The target was a ParB-like nuclease domain-containing protein from Eubacteriales, possibly just one domain of it: MYPFTLQGAMHFARMGLIEAWIHGFLNGPGHNKAFSDGLKLKRRYYVGPMLVELDKLNRCCGPEPGMIYRVDKDGFEGIVNGMIQALRNGWDMPPLIVNYAQGYCEVNDGNHRHEALKRIGVKAYYVIFWTTDPKDYQDLLLIQKGEKALA

The starting design was a 71-residue minibinder: MKKKVDKKDVEELERRVKKIKSSDDPEDYDKIYEAFFELIEGTDDEKIKKKLKKLLIKFLEDNPGKFDAPQ

In silico complex, binder last:
């Protein structure tokens, strides 16, 4: 059983080890050591995986004008198209990793995967949220229980 | 009859973790991960469970990139 899938993330979450999963993923197949290092700079709270509408999530990386981390269009398209192919072939895609702050959801890892999902008509996918503020953590717990809507 | 996880099962898994060298086959690492999961799920002993979780965390930390998805 390969651990860096949605099923793997859910197993780690059930064991109380979702933070270890995130760092293993980011330092392995996620290829995002910088984000892993950044998460360790402060105490963070983690909630998920949970199913979230893609329209509630804000990408921060892509070729689009105004994108915080603007990248080459041809490179971005190539990666997205490869991910569409993998999804069509039954890829158990790992959850997106998303910052929650005062109702704003920013995709820190999974910008290509978010776009790939949208292009194939998926409306919602699994997300692991992280946050720093205890008030935002309480919001996430209420959202997970279905007691608060994601804005 | 469900096998009870005991100290010997933990010691055997520790031995497997120490013996795994820089294998180029991700399946070798996946098998060790599966063993961790099975033992953690297979015990109600909180001391054994806590020890297994610590070992799993260290195993992941010591072997970055060894769990790359097969493509």
């Amino acid at each position: 059983m390969y651990p860096f899938t949605l099923q793997g993330a859910m197993h780690f979450a059930r064991m109380g080890l979702i933070e270890a999963w995130i760092h293993g993923f980011l330092n392995g197949p996620g290829h995002n050591k910088a984000f892993s290092d950044g998460l360790k700079l402060k105490r963070r709270y983690y909630v998920g995986p949970m199913l979230v509408e893609l329209d509630k999530l804000n990408r921060c990386c892509g070729p689009e004008p105004g994108m915080i981390y603007r990248v080459d269009k041809d490179g971005f398209e190539g990666i997205v198209n490869g991910m569409i192919q993998a999804l069509r072939n039954g890829w158990d895609m790992p959850p997106l990793i998303v910052n929650y702050a005062q109702g704003y959801c920013e995709v820190n890892d999974g910008n290509h995967r978010h776009e790939a999902l949208k292009r194939i008509g998926v409306k919602a996918y699994y997300v692991i949220f992280w946050t720093t503020d205890p008030k935002d953590y309480q919001d996430l717990l209420l959202i997970q229980k279905g007691e608060k809507a994601l804005a | 009859m469900k096998k009870k996880v005991d100290k010997k099962d933990v010691e055997e898994l520790e031995r497997r973790v120490k013996k795994i060298k820089s294998s180029d086959d991700p399946e070798d690492y996946d098998k060790i991960y599966e063993a961790f999961f099975e033992l953690i799920e297979g015990t109600d002993d909180e001391k054994i469970k806590k020890k297994l979780k610590k070992l799993l965390i260290k195993f992941l930390e010591d072997n970055p990139g060894k769990f790359d998805a097969p493509q």

The site was a largely hydrophobic patch formed by the target's N-terminal loop (Met1 to Phe4) and a helical surface carrying His11, Phe12, Met15 and Leu17. The binder faced it with helices 2, 3 and 4. All structures were computed, and every outcome reflects how a structure prediction model rated the interface, with nothing measured. Each candidate was built on the incumbent, the best design up to that point, and compared with it.

## Candidate 1

Glu34Trp + Ile57Ser came out far behind the starting design in the prediction. Glu34 had hydrogen-bonded to the backbone of the target's Met1, and Ile57 had rested against the target's Leu17. The candidate could not be placed confidently, so its contacts were unknown. Replacing a carboxylate with a bulky ring could have hurt, as could putting a small polar group at a hydrophobic contact.

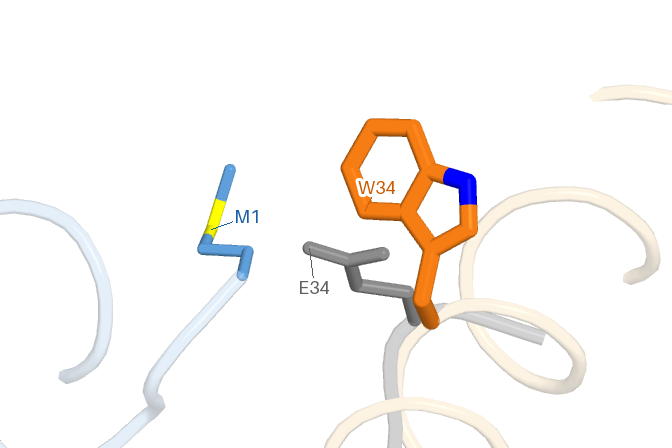
Glu34Trp beside the target's Met1, with the old side chain in gray, the new one in orange and the target in blue. The close-ups each come from a single predicted structure, whose polar contacts are dashed; the text goes by what most predictions agree on, which may be fewer bonds.

## Candidate 2

Tyr33Lys + Gly65His + Phe67Tyr fell behind in the prediction, with no reliable binding mode. Tyr33 had lain against the target's Met1, Pro3 and Phe12, and Phe67 against its Pro3 and Phe4, while Gly65 was peripheral. A charge at 33 or a hydroxyl at 67 may have suited these nonpolar surfaces poorly.

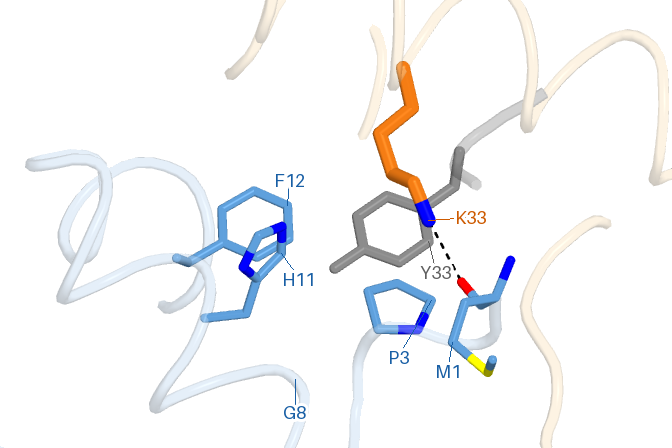
Tyr33Lys with the target's Met1, Pro3, His11 and Phe12.

## Candidate 3

With Leu56Tyr + Phe67Val + Ala69Met, the design came out far behind, and its modelled placement was uncertain. Leu56 had touched the target's Phe12, while residues 67 and 69 had made backbone hydrogen bonds to its Tyr2. The larger tyrosine and methionine may have crowded the interface, or valine may have been too short to replace the ring.

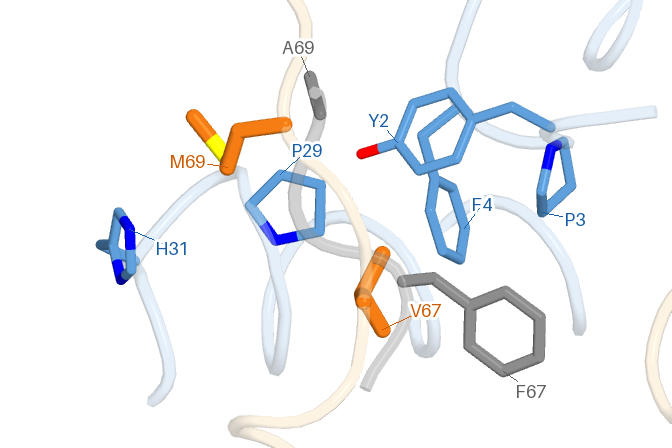
Phe67Val and Ala69Met near the target's Tyr2, Pro3 and Phe4.

## Candidate 4

Tyr33Phe + Ile57Val + Phe67Leu came out far ahead in the prediction and became the incumbent. On the target, Phe33 retained only Pro3, Val57 met Ala20 instead of Leu17, and Leu67 kept Phe4 and the backbone bond to Tyr2 while releasing Pro3.

Elsewhere, the binder's Asp30 gained a backbone-to-backbone hydrogen bond with the target's Met1, while Glu34 lost its hold on that residue. The binder's Phe37 reached the target's Phe12, and Leu60 reached its Ala20. All three mutations trimmed a side chain while leaving it hydrophobic, which may have let the helices seat better, though none could be credited individually.

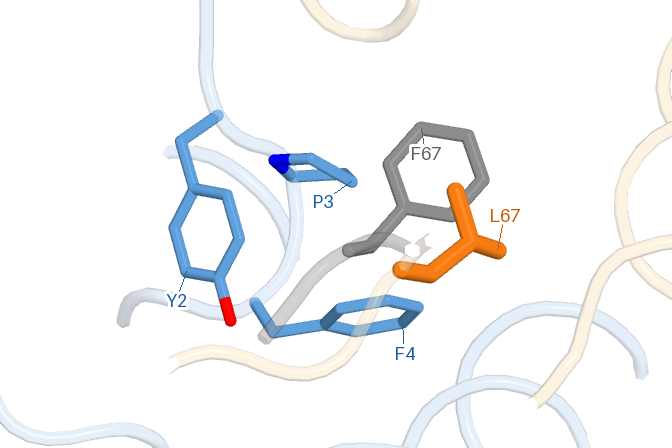
Phe67Leu against the target's Tyr2, Pro3 and Phe4.

## Candidate 5

The prediction put Phe37His + Lys53Arg far behind, without a dependable model of the complex. Phe37 had sat among the target's Met1, His11, Phe12 and Met15. Lys53 had lain along the target's Met15 and Leu17, hydrogen-bonding to the Met15 backbone. Histidine's polar ring probably suited the hydrophobic cluster less well, and arginine's broader tip may also have fitted poorly.

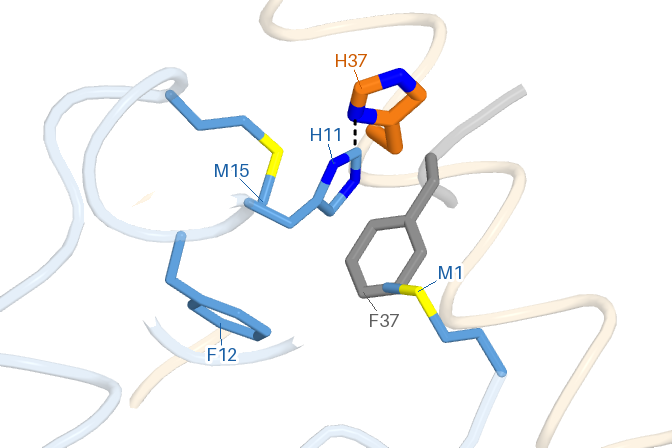
Phe37His among the target's Met1, His11, Phe12 and Met15.

## Candidate 6

Val57Phe + Leu67Ala ended far behind in the prediction and could not be positioned with confidence. Val57 had faced the target's Ala20, where a phenyl ring may have lacked room. Alanine at 67 would presumably have left the target's Phe4 without the cover that leucine gave it.

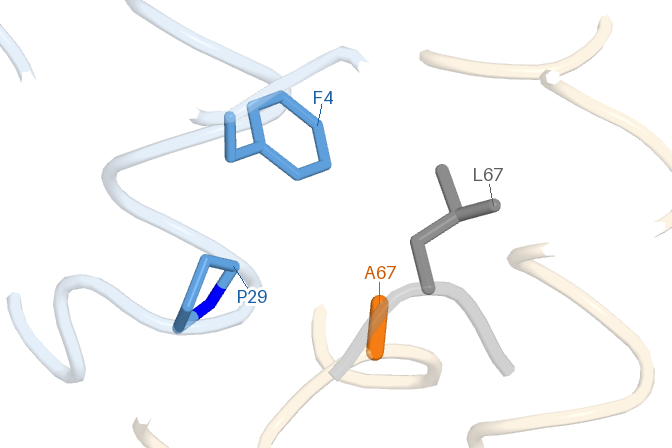
Leu67Ala near the target's Phe4 and Pro29.

## Candidate 7

Glu34Asp + Leu60Ile came out ahead in the prediction, and both mutations were carried forward. Glu34 had only grazed the target's Met1, whereas the shorter Asp34 hydrogen-bonded to its backbone. Ile60 stayed on the target's Phe12 but left Ala20, and the binder's Pro64 slipped off the target's Asn27. The restored hydrogen bond was a plausible source of the gain, although it was not tested separately.

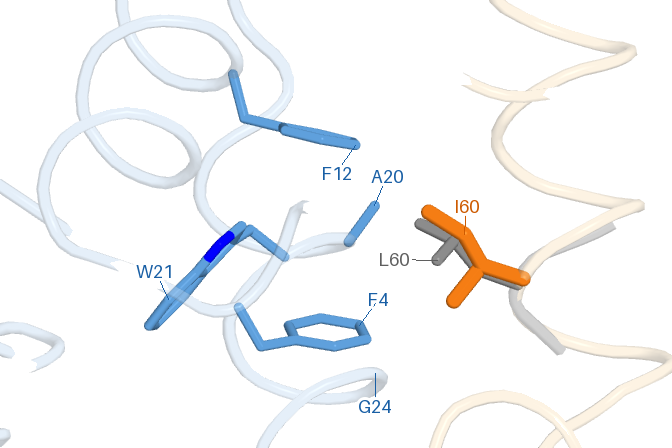
Leu60Ile with the target's Phe4, Phe12, Ala20, Trp21 and Gly24.

## Candidate 8

Phe33Tyr + Phe37Arg + Ile40Asn dropped far behind in the prediction, leaving no trustworthy contacts. Phe33 had covered the target's Pro3, and both Phe37 and Ile40 had touched its Met15. Every mutation added polarity to this hydrophobic face of helix 2. Tyrosine at 33 had worked in a modelled interface at the start, so suspicion fell more on the other two.

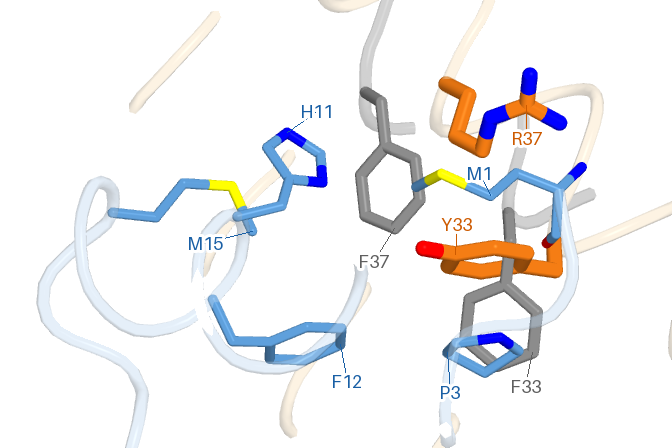
Phe33Tyr and Phe37Arg with the target's Met1, Pro3, His11, Phe12 and Met15.

## Candidate 9

For Phe37Ala + Glu41Arg + Asp68Pro, the prediction came out far behind, and the binding mode was unresolved. Alanine removed the ring at 37, probably leaving a hollow. Glu41 had hydrogen-bonded to the target's His11, and arginine brought a like charge near the target's Arg14. Asp68 had made little contact, but proline could have distorted helix 4.

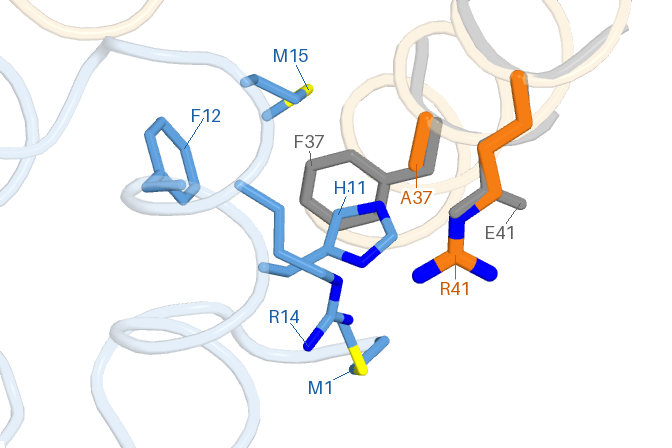
Phe37Ala and Glu41Arg, laid onto the earlier design's pose, with the target's His11, Phe12, Arg14 and Met15.

## Candidate 10

Phe33Asp + Asp34Glu + Ala69Glu finished far behind in the prediction, again without a credible placement. Asp34 and Ala69 had hydrogen-bonded to the target's Met1 and Tyr2, respectively. The likeliest problem was a carboxylate replacing Phe33 against the target's nonpolar Pro3, since glutamate at 34 had been present in earlier incumbents.

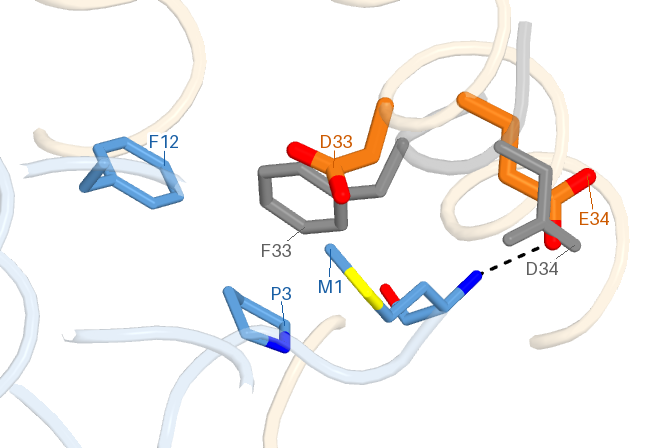
Phe33Asp and Asp34Glu near the target's Met1, Pro3 and Phe12.

## Candidate 11

Asp30His + Phe33Trp + Leu67Met came out far behind in the prediction. His30 kept the target's Tyr2 but lost Met1, including the backbone bond. Trp33 added the target's Phe12 to its Pro3 contact. Met67 moved from the target's Phe4 to Pro3 and lost the bond to Tyr2, while the binder's Asp68 picked up the target's Pro29. The bulkier indole may have displaced the binder from the target's N-terminal loop.

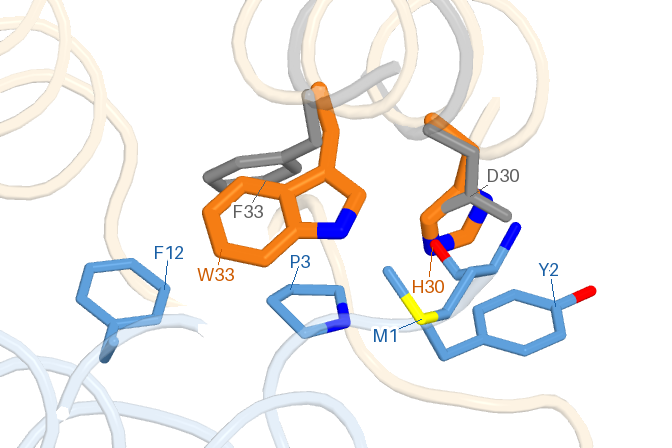
Phe33Trp and Asp30His with the target's Met1, Tyr2, Pro3 and Phe12.

## Candidate 12

Asp30Glu + Gln71Leu came out about level in the prediction, and the incumbent stayed. Glu30 still lay against the target's Met1 and Tyr2 but lacked the backbone bond to Met1, suggesting that this bond was dispensable. Neither glutamine nor leucine at 71 engaged the target steadily.

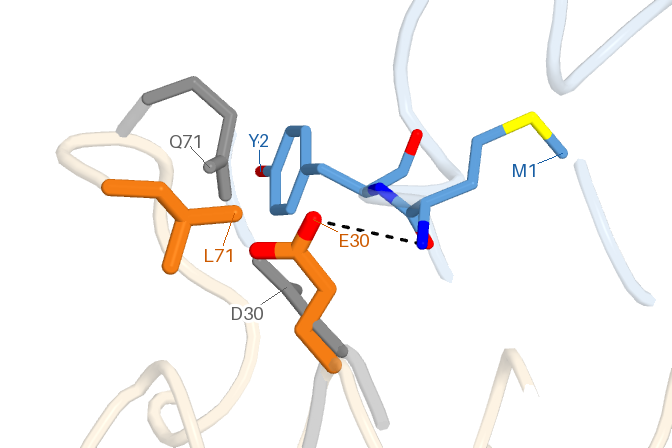
Asp30Glu beside the target's Met1 and Tyr2.

## Candidate 13

Phe37Asn + Ile60Tyr + Leu67Trp landed far behind in the prediction, with its position on the target in doubt. Asparagine put a small amide into the hydrophobic cluster around 37. The other mutations placed large rings where Ile60 had met the target's Phe12 and Leu67 its Phe4, possibly overfilling both spots.

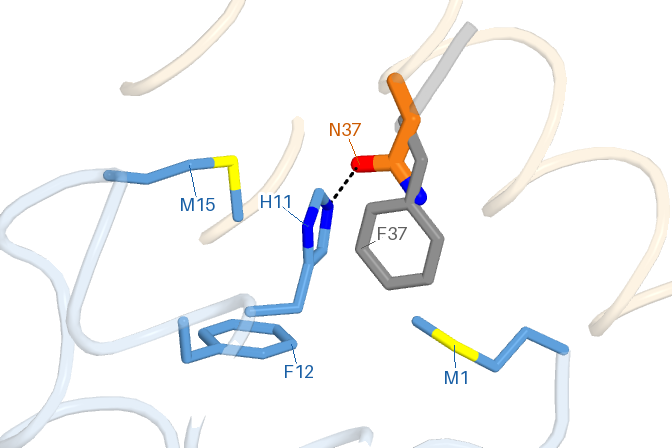
Phe37Asn among the target's Met1, His11, Phe12 and Met15.

## Candidate 14

The prediction left Asp30Ile + Phe33Met + Ile60Met roughly even with the incumbent, which was retained. On the target, Ile30 kept Met1 and Tyr2 without the backbone bond, Met33 touched Phe12 as well as Pro3, and Met60 added Phe4 to Phe12.

The binder's Leu67 gained the target's Pro3 but lost its bond to Tyr2, and Asp68 reached the target's Pro29. Flexible hydrophobic side chains seemed acceptable at 33 and 60, with the added packing perhaps offsetting the lost bonds.

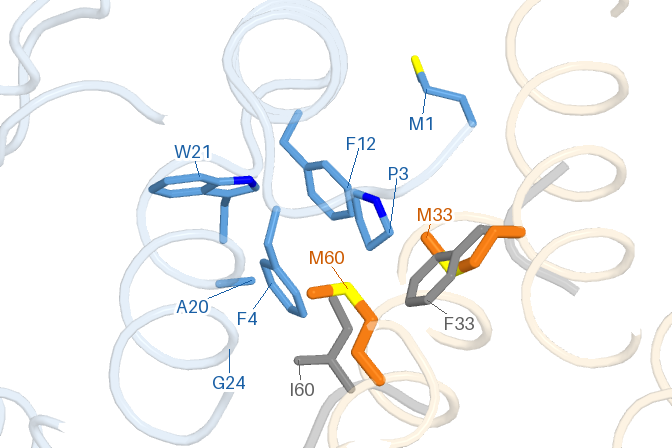
Ile60Met and Phe33Met with the target's Pro3, Phe4, Phe12 and Ala20.

## Candidate 15

Lys53Ile + Asp68Thr came out far behind in the prediction. Ile53 still touched the target's Leu17 but lost both the packing and the hydrogen bond with Met15, and the binder's Val57 came away from the target's Ala20. Residue 68 was marginal before and after. That pointed toward the loss of lysine, which combines a long nonpolar stem with an amine able to reach a backbone carbonyl.

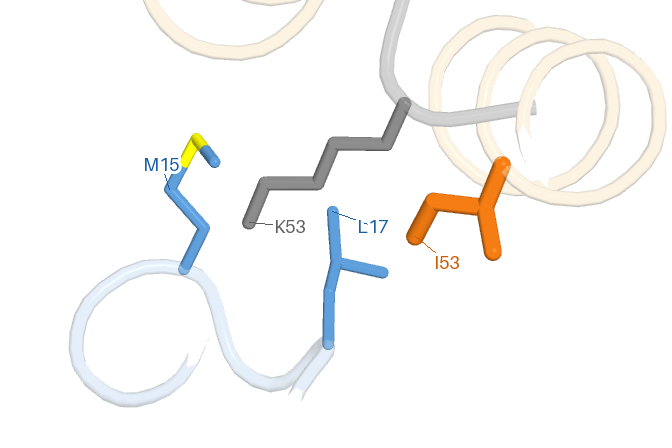
Lys53Ile beside the target's Met15 and Leu17.

## Candidate 16

Gly65Glu + Asp68Ala + Ala69Glu moved ahead in the prediction and became the incumbent. Ala68 settled against the target's Gly28, which aspartate had only brushed, and the binder's Pro64 regained the target's Asn27. Glu69 gave up the backbone bond to the target's Tyr2, and position 65 had no steady contact either way.

A small, uncharged residue at 68 may have let helix 4 approach more closely, though the contacts explained the gain only partly. The presence of Ala69Glu here also argued that it was not the main problem in candidate 10.

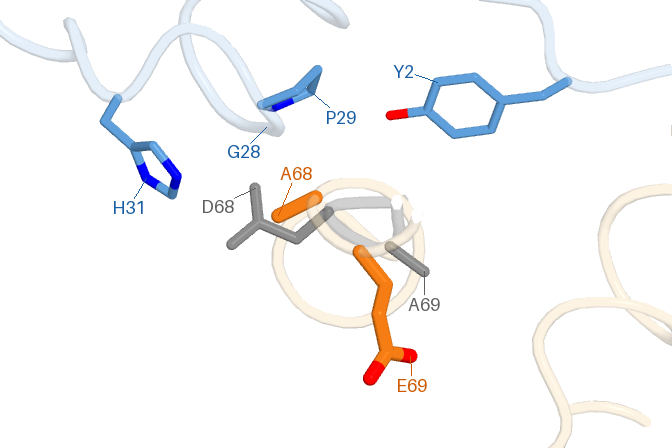
Asp68Ala and Ala69Glu near the target's Tyr2, Gly28, Pro29 and His31.

## Candidate 17

Phe33Leu + Phe37Leu + Gln71Asn came out far behind in the prediction. Leu33 kept the target's Pro3, and Asn71 lost only faint contacts. Leu37 held the target's His11 and Phe12 but no longer reached Met1 or Met15, and the binder's Asp30 lost the target's Met1 and Tyr2.

New interactions did not compensate: the binder's Glu41 touched the target's Met15, Glu61 formed a salt bridge with the target's Lys40, and Ala68 made a backbone bond to its Tyr2. Hydrophobicity alone seemed insufficient at 37 without the span of the ring.

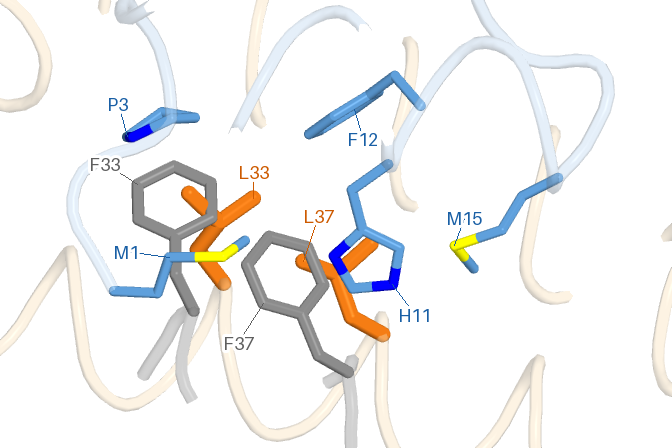
Phe37Leu and Phe33Leu with the target's Met1, Pro3, His11, Phe12 and Met15.

## The final design

Candidate 16 was the best overall, far ahead of the start and with a confidently predicted interface. It carried Tyr33Phe + Glu34Asp + Ile57Val + Leu60Ile + Gly65Glu + Phe67Leu + Asp68Ala + Ala69Glu.

Its sequence was: MKKKVDKKDVEELERRVKKIKSSDDPEDYDKIFDAFFELIEGTDDEKIKKKLKKLLVKFIEDNPEKLAEPQ

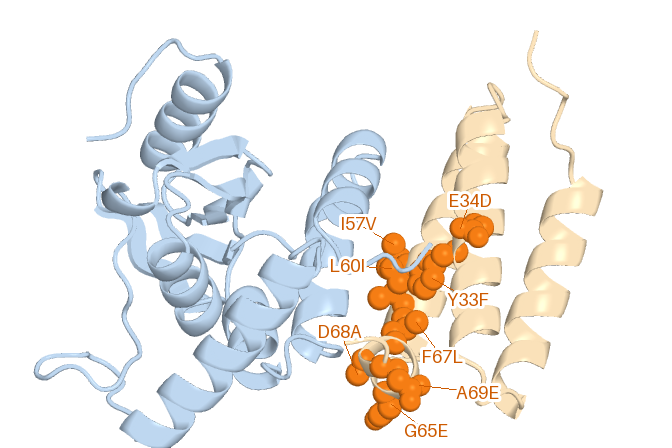
The final complex, with the target in pale blue, the binder in pale orange and side chains that differ from the start as orange spheres.

## What the target wants from a binder

Mutations always came in groups, so individual preferences remained inferences. The predictions most consistently favored phenylalanine at binder position 37, spanning the target's Met1, His11, Phe12 and Met15. Every candidate that replaced it fell far behind.

Around it, they favored moderately sized hydrophobic residues: Phe33 on the target's Pro3, Ile40 on its Met15, Leu56 and Ile60 on its Phe12, Val57 on its Ala20, and Leu67 on its Phe4. Methionine appeared tolerable at 33 and 60.

At the edges, the predictions favored Lys53 and Asp34, hydrogen-bonded to the backbone of the target's Met15 and Met1, respectively, and a small Ala68 against its Gly28. Position 30 accepted glutamate or isoleucine while still touching the target's Met1 and Tyr2, and position 71 seemed to contribute little.

The changes to avoid, as predicted, were charged or small polar groups in the hydrophobic center, large rings at 56, 57 or 60, a residue as small as alanine or as bulky as tryptophan at 67, and loss of the lysine at 53.